A binder for this site on a bacterial DUF7768 domain-containing protein faces two kinds of chemistry at once: a largely nonpolar pocket among helices, and a rim of aspartates and arginines that give up water at a cost unless they find polar partners.

The target sequence is: MTNKEYRPLVYICSKYRGDIKTNVENARKYCRFAIENMTIPIAPHLLYPQFMNDDDPNERYLAVHTINYVLLGKCRVLWVFGKEFSDGMQREIDIAKRRKMKIRYFSEEKEEQA

The starting binder is an antibody Fv: VH: QVQLQQSGPRLVRPSQTLSLTCAISGDSVSAEKISWSWIRQSPSRGLEWLGRTKYKGSWIDDYAVSVKSRITVNPDTSRNQFTLQLNSVTPEDTALYYCARTESVLFSLGTYFDYWGQGTLVTVSS VL: QSALTQPASVSGSPGQSITISCTGTSSKPAKQYEWSWYQQHPDKAPKVLLYEVSLRPSGVSSRFSGSKSGNTASLTISGLQAEDQADYHCSSYISPSKWVFGGGTKLTVL

In silico complex, binder last:
Amino acid sequence: MTNKEYRPLVYICSKYRGDIKTNVENARKYCRFAIENMTIPIAPHLLYPQFMNDDDPNERYLAVHTINYVLLGKCRVLWVFGKEFSDGMQREIDIAKRRKMKIRYFSEEKEEQA
Amino acid sequence: QVQLQQSGPRLVRPSQTLSLTCAISGDSVSAEKISWSWIRQSPSRGLEWLGRTKYKGSWIDDYAVSVKSRITVNPDTSRNQFTLQLNSVTPEDTALYYCARTESVLFSLGTYFDYWGQGTLVTVSS
Amino acid sequence: QSALTQPASVSGSPGQSITISCTGTSSKPAKQYEWSWYQQHPDKAPKVLLYEVSLRPSGVSSRFSGSKSGNTASLTISGLQAEDQADYHCSSYISPSKWVFGGGTKLTVL
Repeated sequence: MTNKEYRPLVYICSKYRGDIKTNVENARKYCRFAIENMTIPIAPHLLYPQFMNDDDPNERYLAVHTINYVLLGKCRVLWVFGKEFSDGMQREIDIAKRRKMKIRYFSEEKEEQA
Repeated sequence: QVQLQQSGPRLVRPSQTLSLTCAISGDSVSAEKISWSWIRQSPSRGLEWLGRTKYKGSWIDDYAVSVKSRITVNPDTSRNQFTLQLNSVTPEDTALYYCARTESVLFSLGTYFDYWGQGTLVTVSS
Repeated sequence: QSALTQPASVSGSPGQSITISCTGTSSKPAKQYEWSWYQQHPDKAPKVLLYEVSLRPSGVSSRFSGSKSGNTASLTISGLQAEDQADYHCSSYISPSKWVFGGGTKLTVL
């Protein structure tokens, strides 16, 4: 058995709101980068908006306080992309800090930051 | 930068239709996850949300119960604007009317009106 | 009558802290945690100060803070300044695409 077969789950933390088309394209590139770096990326903002109703406060509550929270807890590492953090990104970062998770910061160009 | 510019008549007679226009720059009326609302304000009633339109594969409209039988909010993608039509107006419809924008996304906290038009005072009288 | 109840007016002196309350009715689901606050100066459109009870958009001073307890949201303004004299409106998003507003509170800075 080789280490090539082990891939940790990583949570992809990046912008979604605002310029959604660009942010989705960037999130897909970040997921590709994670694959190339021997991980299994989890990007809930690429998946759940396709079938959940973001106009329903109950569904947003479920997304933020259950789905996001649980999925983050299942991941080994939080990978944060970009230089300005949305409120949703900051919440994920704060949760990861409270859980003492490893957090890695990257630029939008996928260069790791201090 | 998103900007909302309102236009329309400031005087409307009772029983007629109040029509206002909100022109959008810096965004698209069909933008994903964006709602385009009309809100009015009067001394006696304060701020009152009237209704909205939103593109979500098709146009979805929602209206406040108090005006639901009389209101229409229409998008116009070719002019990048949206309009308010309020039928059968009475003097109680005299108010300062605003258009406003809201973004609502699944993993973001809360919704609020982030951009507002300049306001249009509409008087309903004979 | 508004579904959200605010005091009609409050006042304070420069440098003081003041709090404005906003209470939902027992028959409305104002407890859904999507409370927001708007500041409105005379002849201006409202401007958001807080959303999701206590979060500040970029550019809003940290002198503005929010909390909630049960069915009541509160806006606190610390270090009161003359330019804080304005109307303040609370709002809640209570169903898909429906917003309600409080009646507004006039803040006078003495």

All structures and binding changes here are computed predictions, not observations. Numbering is sequential along each chain, and residues without a heavy-chain or light-chain label belong to the target. Each design is made from the best one so far, called the parent.

## Design 1: Phenylalanine and serine

The mutations are heavy-chain F107V + light-chain S95Y. Heavy-chain Phe107, in CDR-H3, sits in the pocket formed by Pro44, His45, Tyr48, Ala63, Ile67 and Asn68, while light-chain Ser95 grazes Asp55 and Pro57. Once both changes are made, the binder is predicted to grip far more loosely than the parent. No reliable binding geometry emerges. Valine may underfill the pocket or tyrosine may crowd the rim, but the effects cannot be separated.

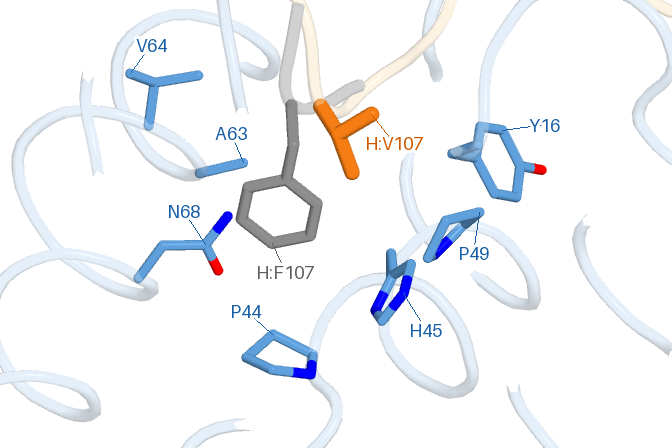
Heavy-chain F107V near Pro44, His45 and Asn68, with the old side chain gray, the new one orange and target residues blue. Only one of the repeated predictions is pictured each time, with dashes for its possible hydrogen bonds; the description keeps to bonds found in a majority of the models.

## Design 2: Three polar positions

This design makes heavy-chain R52Y + S104D + S108L. The arginine pairs with Asp55, the first serine hydrogen-bonds to Arg60 and the Asp54 backbone, and the second brushes Arg17, Arg60 and Val64. Together the changes sharply decrease predicted affinity. The complex cannot be modelled with confidence, so disrupted polar pairing is only a plausible cause.

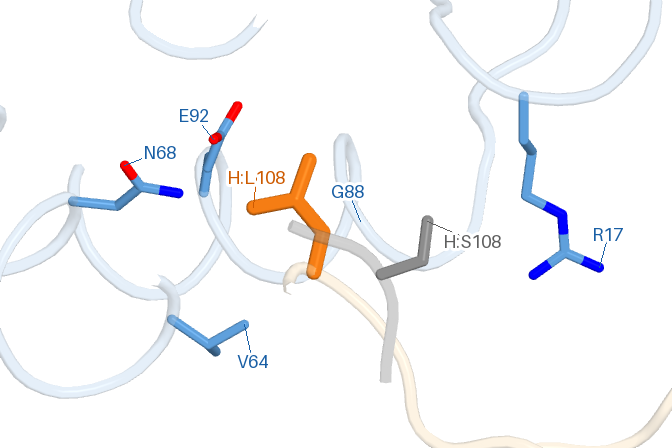
Heavy-chain S108L near Arg17, Val64 and Gly88.

## Design 3: A threonine in CDR-H3

Heavy-chain T111A shortens a residue that only skims Arg60. Carrying it, the binder is improved in predicted binding and becomes the parent. Alanine makes equally little contact, but elsewhere heavy-chain Lys56 pairs with Asp54, the heavy-chain Phe107 backbone hydrogen-bonds to Arg91, and light-chain Lys31 meets Tyr61. The benefit seems indirect, perhaps a resettling of the loop.

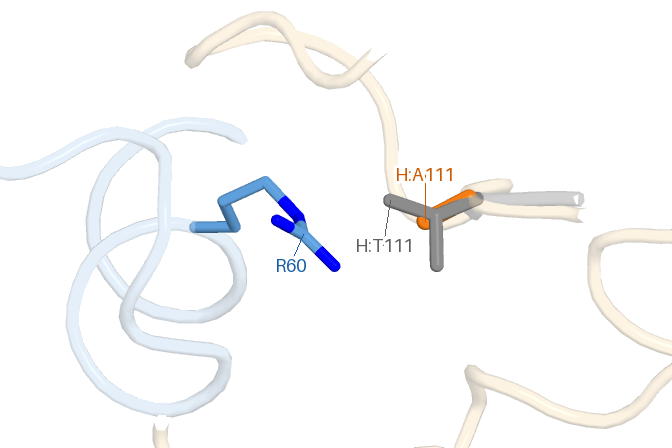
Heavy-chain T111A beside Arg60.

## Design 4: Leucine in the pocket

Heavy-chain F107L replaces the ring lodged among His45, Tyr48 and their neighbours. Computationally, this binder compares very unfavorably with the parent. Leucine retains only the His45 contact, and the backbone bond to Arg91 disappears. Hydrophobicity alone appears insufficient: the pocket probably needs the ring's size and shape, consistent with the valine design.

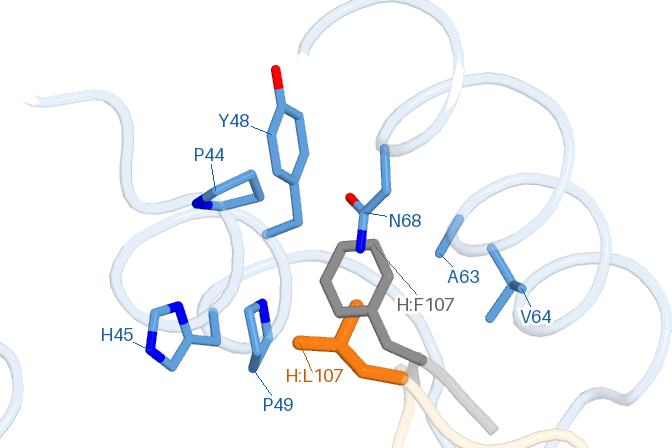
Heavy-chain F107L among Pro44, His45, Tyr48 and Ala63.

## Design 5: Beside the pocket

The mutations are heavy-chain S108E + L109S + light-chain S95G. Heavy-chain Ser108 hydrogen-bonds to Arg17 and, through its backbone, to Arg60. Heavy-chain Leu109 rests on Arg60 and Val64, and light-chain Ser95 grazes Pro57. With these changes, the binder is expected to grip more tightly than the parent, which it replaces.

The glutamate forms a salt bridge with Arg17 and hydrogen bonds to Ser86 and the backbone of Asp87 and Gly88. The new serine hydrogen-bonds to Asp87, while the glycine makes little contact. This network plausibly outweighs the loss of salt bridges to Asp54 and a bond to Gly18, though no single mutation can take the credit.

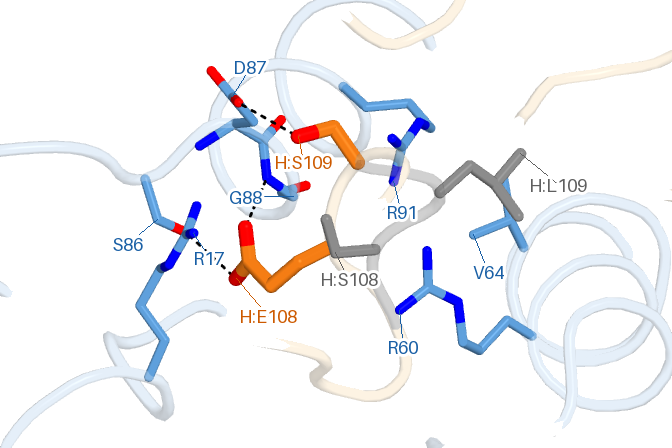
Heavy-chain S108E + L109S with Arg17, Ser86, Asp87 and Gly88.

## Design 6: Changes in three loops

Here heavy-chain V105W + light-chain E34D + I94L are combined. The valine lies against Tyr16 and Arg17, the glutamate pairs with Arg60 and touches Pro57, and the isoleucine skims Pro57. The changes decrease predicted affinity. Tryptophan additionally reaches Gly18 and Ile20, aspartate keeps Arg60 but leaves Pro57, and leucine stays marginal. Heavy-chain Glu108 loses its salt bridge to Arg17, so the added surface may come at the expense of polar geometry.

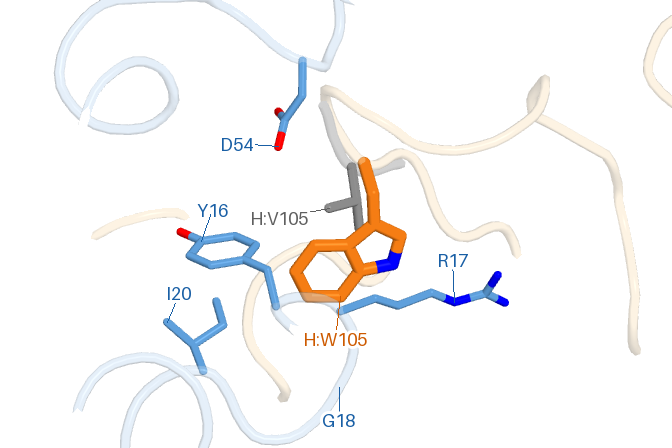
Heavy-chain V105W against Tyr16, Arg17, Gly18 and Ile20.

## Design 7: Two hydroxyl-bearing residues

Heavy-chain S109L + light-chain Y33D replace the serine bonded to Asp87 and a tyrosine lying on Tyr61 and His65. Carrying both, the binder is impaired in modelled binding. Leucine touches Val64 and Asp87 without the hydrogen bond, aspartate scarcely reaches the two rings, and heavy-chain Phe107 loses its bond to Arg91. Either mutation could be responsible.

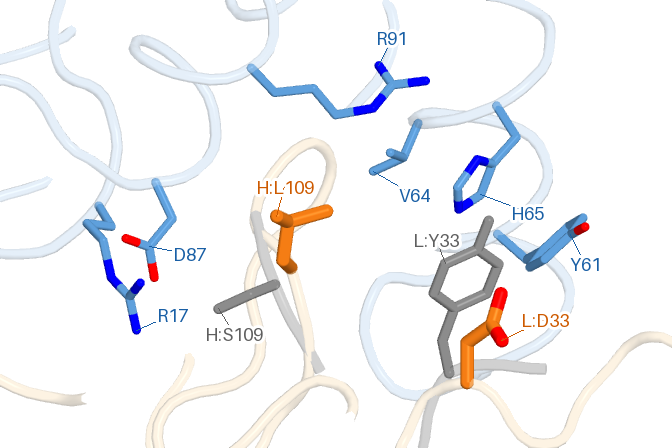
Heavy-chain S109L + light-chain Y33D with Tyr61, Val64, His65 and Asp87.

## Design 8: A lysine in CDR-L3

Light-chain K98N alters a residue with no lasting target contact. Computationally, the binder performs comparably to the parent, which is retained. Asparagine also stays clear of the target, suggesting that this charge matters little.

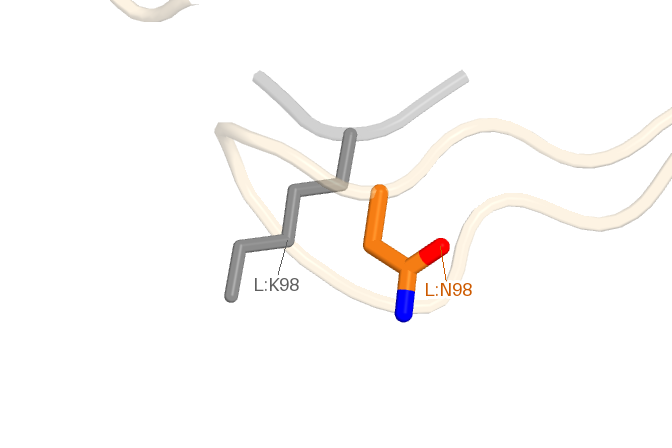
Light-chain K98N, with no target residue close enough to show.

## Design 9: Valine opposite Asp87

Heavy-chain S109V removes the hydroxyl bonded to Asp87, this time as a lone mutation. Once it is made, the predicted grip is far looser than the parent's. Valine turns to Val64, heavy-chain Glu108 and light-chain Tyr51 lose contacts with Asp87, and heavy-chain Phe107 loses its bond to Arg91. As with leucine, a larger nonpolar side chain seems to unsettle the network around the serine.

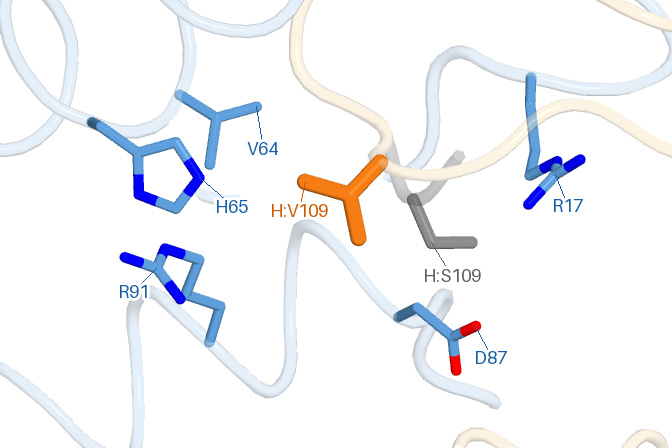
Heavy-chain S109V near Val64, Asp87 and Arg91.

## Design 10: A proline in CDR-L3

Light-chain P96Y replaces a proline that leans on Asp56. The change decreases computed affinity. Despite its size, tyrosine finds no stable contact, and the loop may also miss proline's rigidity.

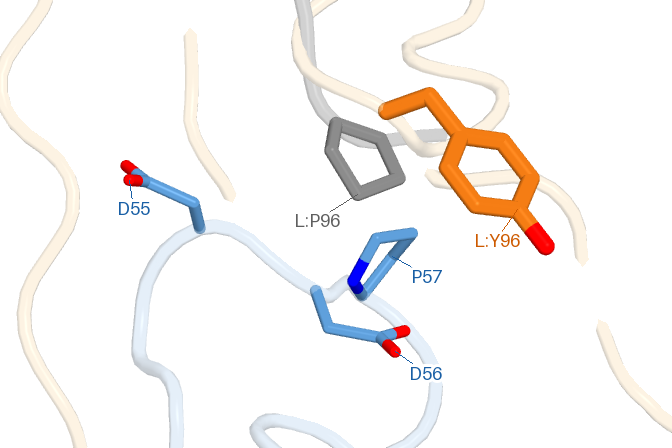
Light-chain P96Y beside Asp55, Asp56 and Pro57.

## Design 11: Tryptophan with asparagine and leucine

The mutations are heavy-chain V105W + light-chain K28N + I94L. The valine contacts Tyr16 and Arg17, the lysine has no steady partner, and the isoleucine brushes Pro57. Carrying all three, the binder is essentially unchanged in predicted binding, and the parent stays. Tryptophan again reaches Gly18 and Ile20 while heavy-chain Glu108 loses its salt bridge. Leucine remains peripheral, but asparagine hydrogen-bonds to Asn58 and heavy-chain Lys56 pairs with Asp54 and Asp55, so gains and losses may cancel.

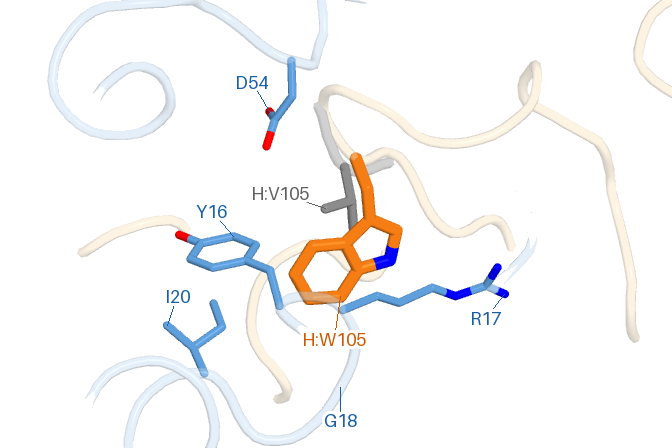
Heavy-chain V105W with Tyr16, Arg17, Ile20 and Asp54.

## Design 12: Tryptophan with aspartate

Heavy-chain V105W + light-chain E34D revisit the valine on Tyr16 and Arg17 and the glutamate on Pro57 and Arg60. Computationally, the pair binds unfavorably compared with the parent. Tryptophan spreads as before, aspartate leaves Pro57, and the heavy-chain Glu108 salt bridge is lost, as in every tryptophan design. The decline in Design 6 therefore does not require light-chain I94L. Both weakened designs share light-chain E34D, which casts suspicion on it without isolating it.

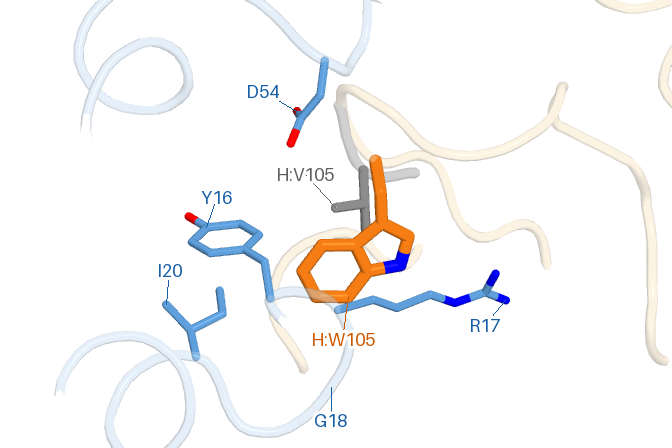
Heavy-chain V105W beside Tyr16, Arg17 and Gly18.

## Design 13: Two basic residues

Heavy-chain K33L + R52L replace a lysine that touches Ile20 and pairs with Asp54, and an arginine paired with Asp55. With both made, the binder is predicted to hold the target much more loosely. Heavy-chain Leu33 contacts Tyr16, Ile20 and Asp54, while heavy-chain Leu52 finds no partner. Nonpolar contact apparently cannot replace charge pairing at this acidic loop.

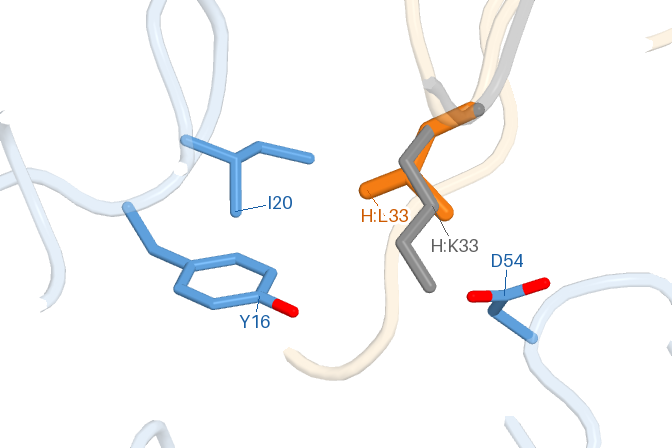
Heavy-chain K33L with Tyr16, Ile20 and Asp54.

## Design 14: Two light-chain leucines

Light-chain W35L + I94L change a tryptophan with no persistent target contact and the isoleucine grazing Pro57. The changes increase predicted affinity, and this design becomes the parent. Neither leucine gains a contact, so local interactions do not explain the result. Heavy-chain Lys54 and heavy-chain Lys56 gain salt bridges to the acidic loop, possibly through a shift in how the Fv sits.

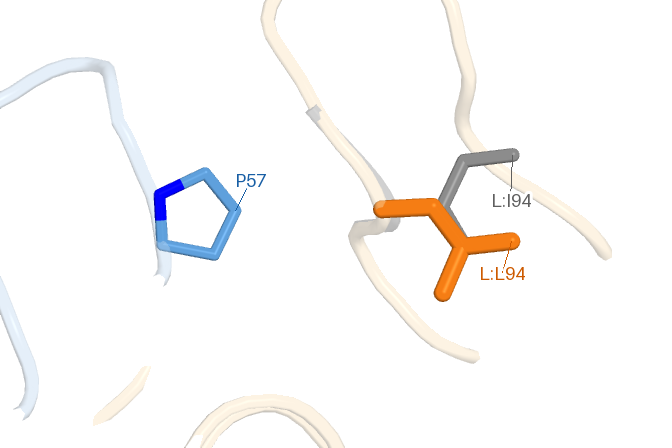
Light-chain I94L beside Pro57.

## Design 15: Isoleucine opposite Arg60

Light-chain E34I replaces the glutamate paired with Arg60. Carrying it, the binder is severely impaired in predicted binding. Isoleucine rests on Pro57, the salt bridge is gone, and heavy-chain Lys56 loses its bridges too. Arg60 gains hydrogen bonds to the CDR-H3 backbone, but these seem a poor substitute for a carboxylate.

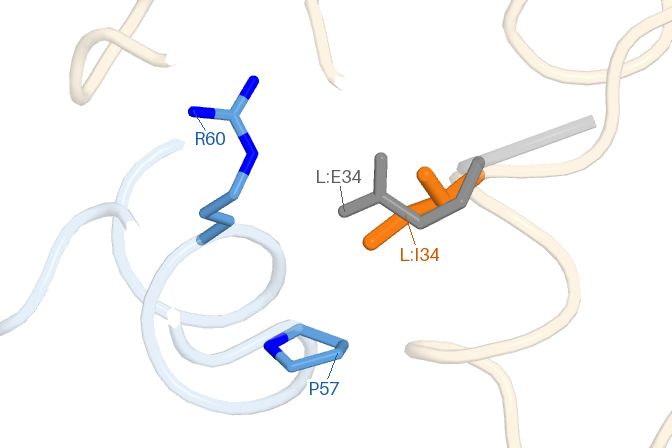
Light-chain E34I with Pro57 and Arg60.

## What the site favors

The best binder is Design 14, predicted to bind far better than the start, with a confidently modelled interface. It carries heavy-chain S108E + L109S + T111A and light-chain W35L + I94L + S95G.

Its sequence is: VH: QVQLQQSGPRLVRPSQTLSLTCAISGDSVSAEKISWSWIRQSPSRGLEWLGRTKYKGSWIDDYAVSVKSRITVNPDTSRNQFTLQLNSVTPEDTALYYCARTESVLFESGAYFDYWGQGTLVTVSS VL: QSALTQPASVSGSPGQSITISCTGTSSKPAKQYELSWYQQHPDKAPKVLLYEVSLRPSGVSSRFSGSKSGNTASLTISGLQAEDQADYHCSSYLGPSKWVFGGGTKLTVL

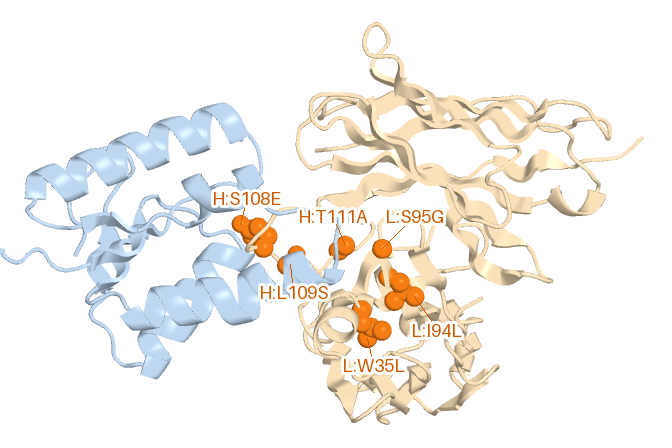
The final complex, with the target pale blue, the binder pale orange and side chains that differ from the start as orange spheres.

The predictions favor a nonpolar anchor surrounded by matched charges. Heavy-chain Phe107 fills the helical pocket with an aromatic ring, heavy-chain Leu106 lies alongside on Pro49, Met52 and Ala63, and light-chain Tyr33 covers Tyr61 and His65. Asp54 and Asp55 call for basic side chains, supplied at heavy-chain positions 33, 52, 54 and 56. Arg17 is met by glutamates at heavy-chain 103 and 108, and Arg60 by glutamate at light-chain 34. Small residues suit the rest of CDR-H3, with serine at heavy-chain 109 beside Asp87 and alanine at heavy-chain 111.

The models disfavor trading the anchor ring for an aliphatic group, putting nonpolar residues in place of the rim's polar partners, and swapping light-chain Pro96 for tyrosine. Extra bulk at heavy-chain 105 adds contact but brings no predicted gain in any combination tried.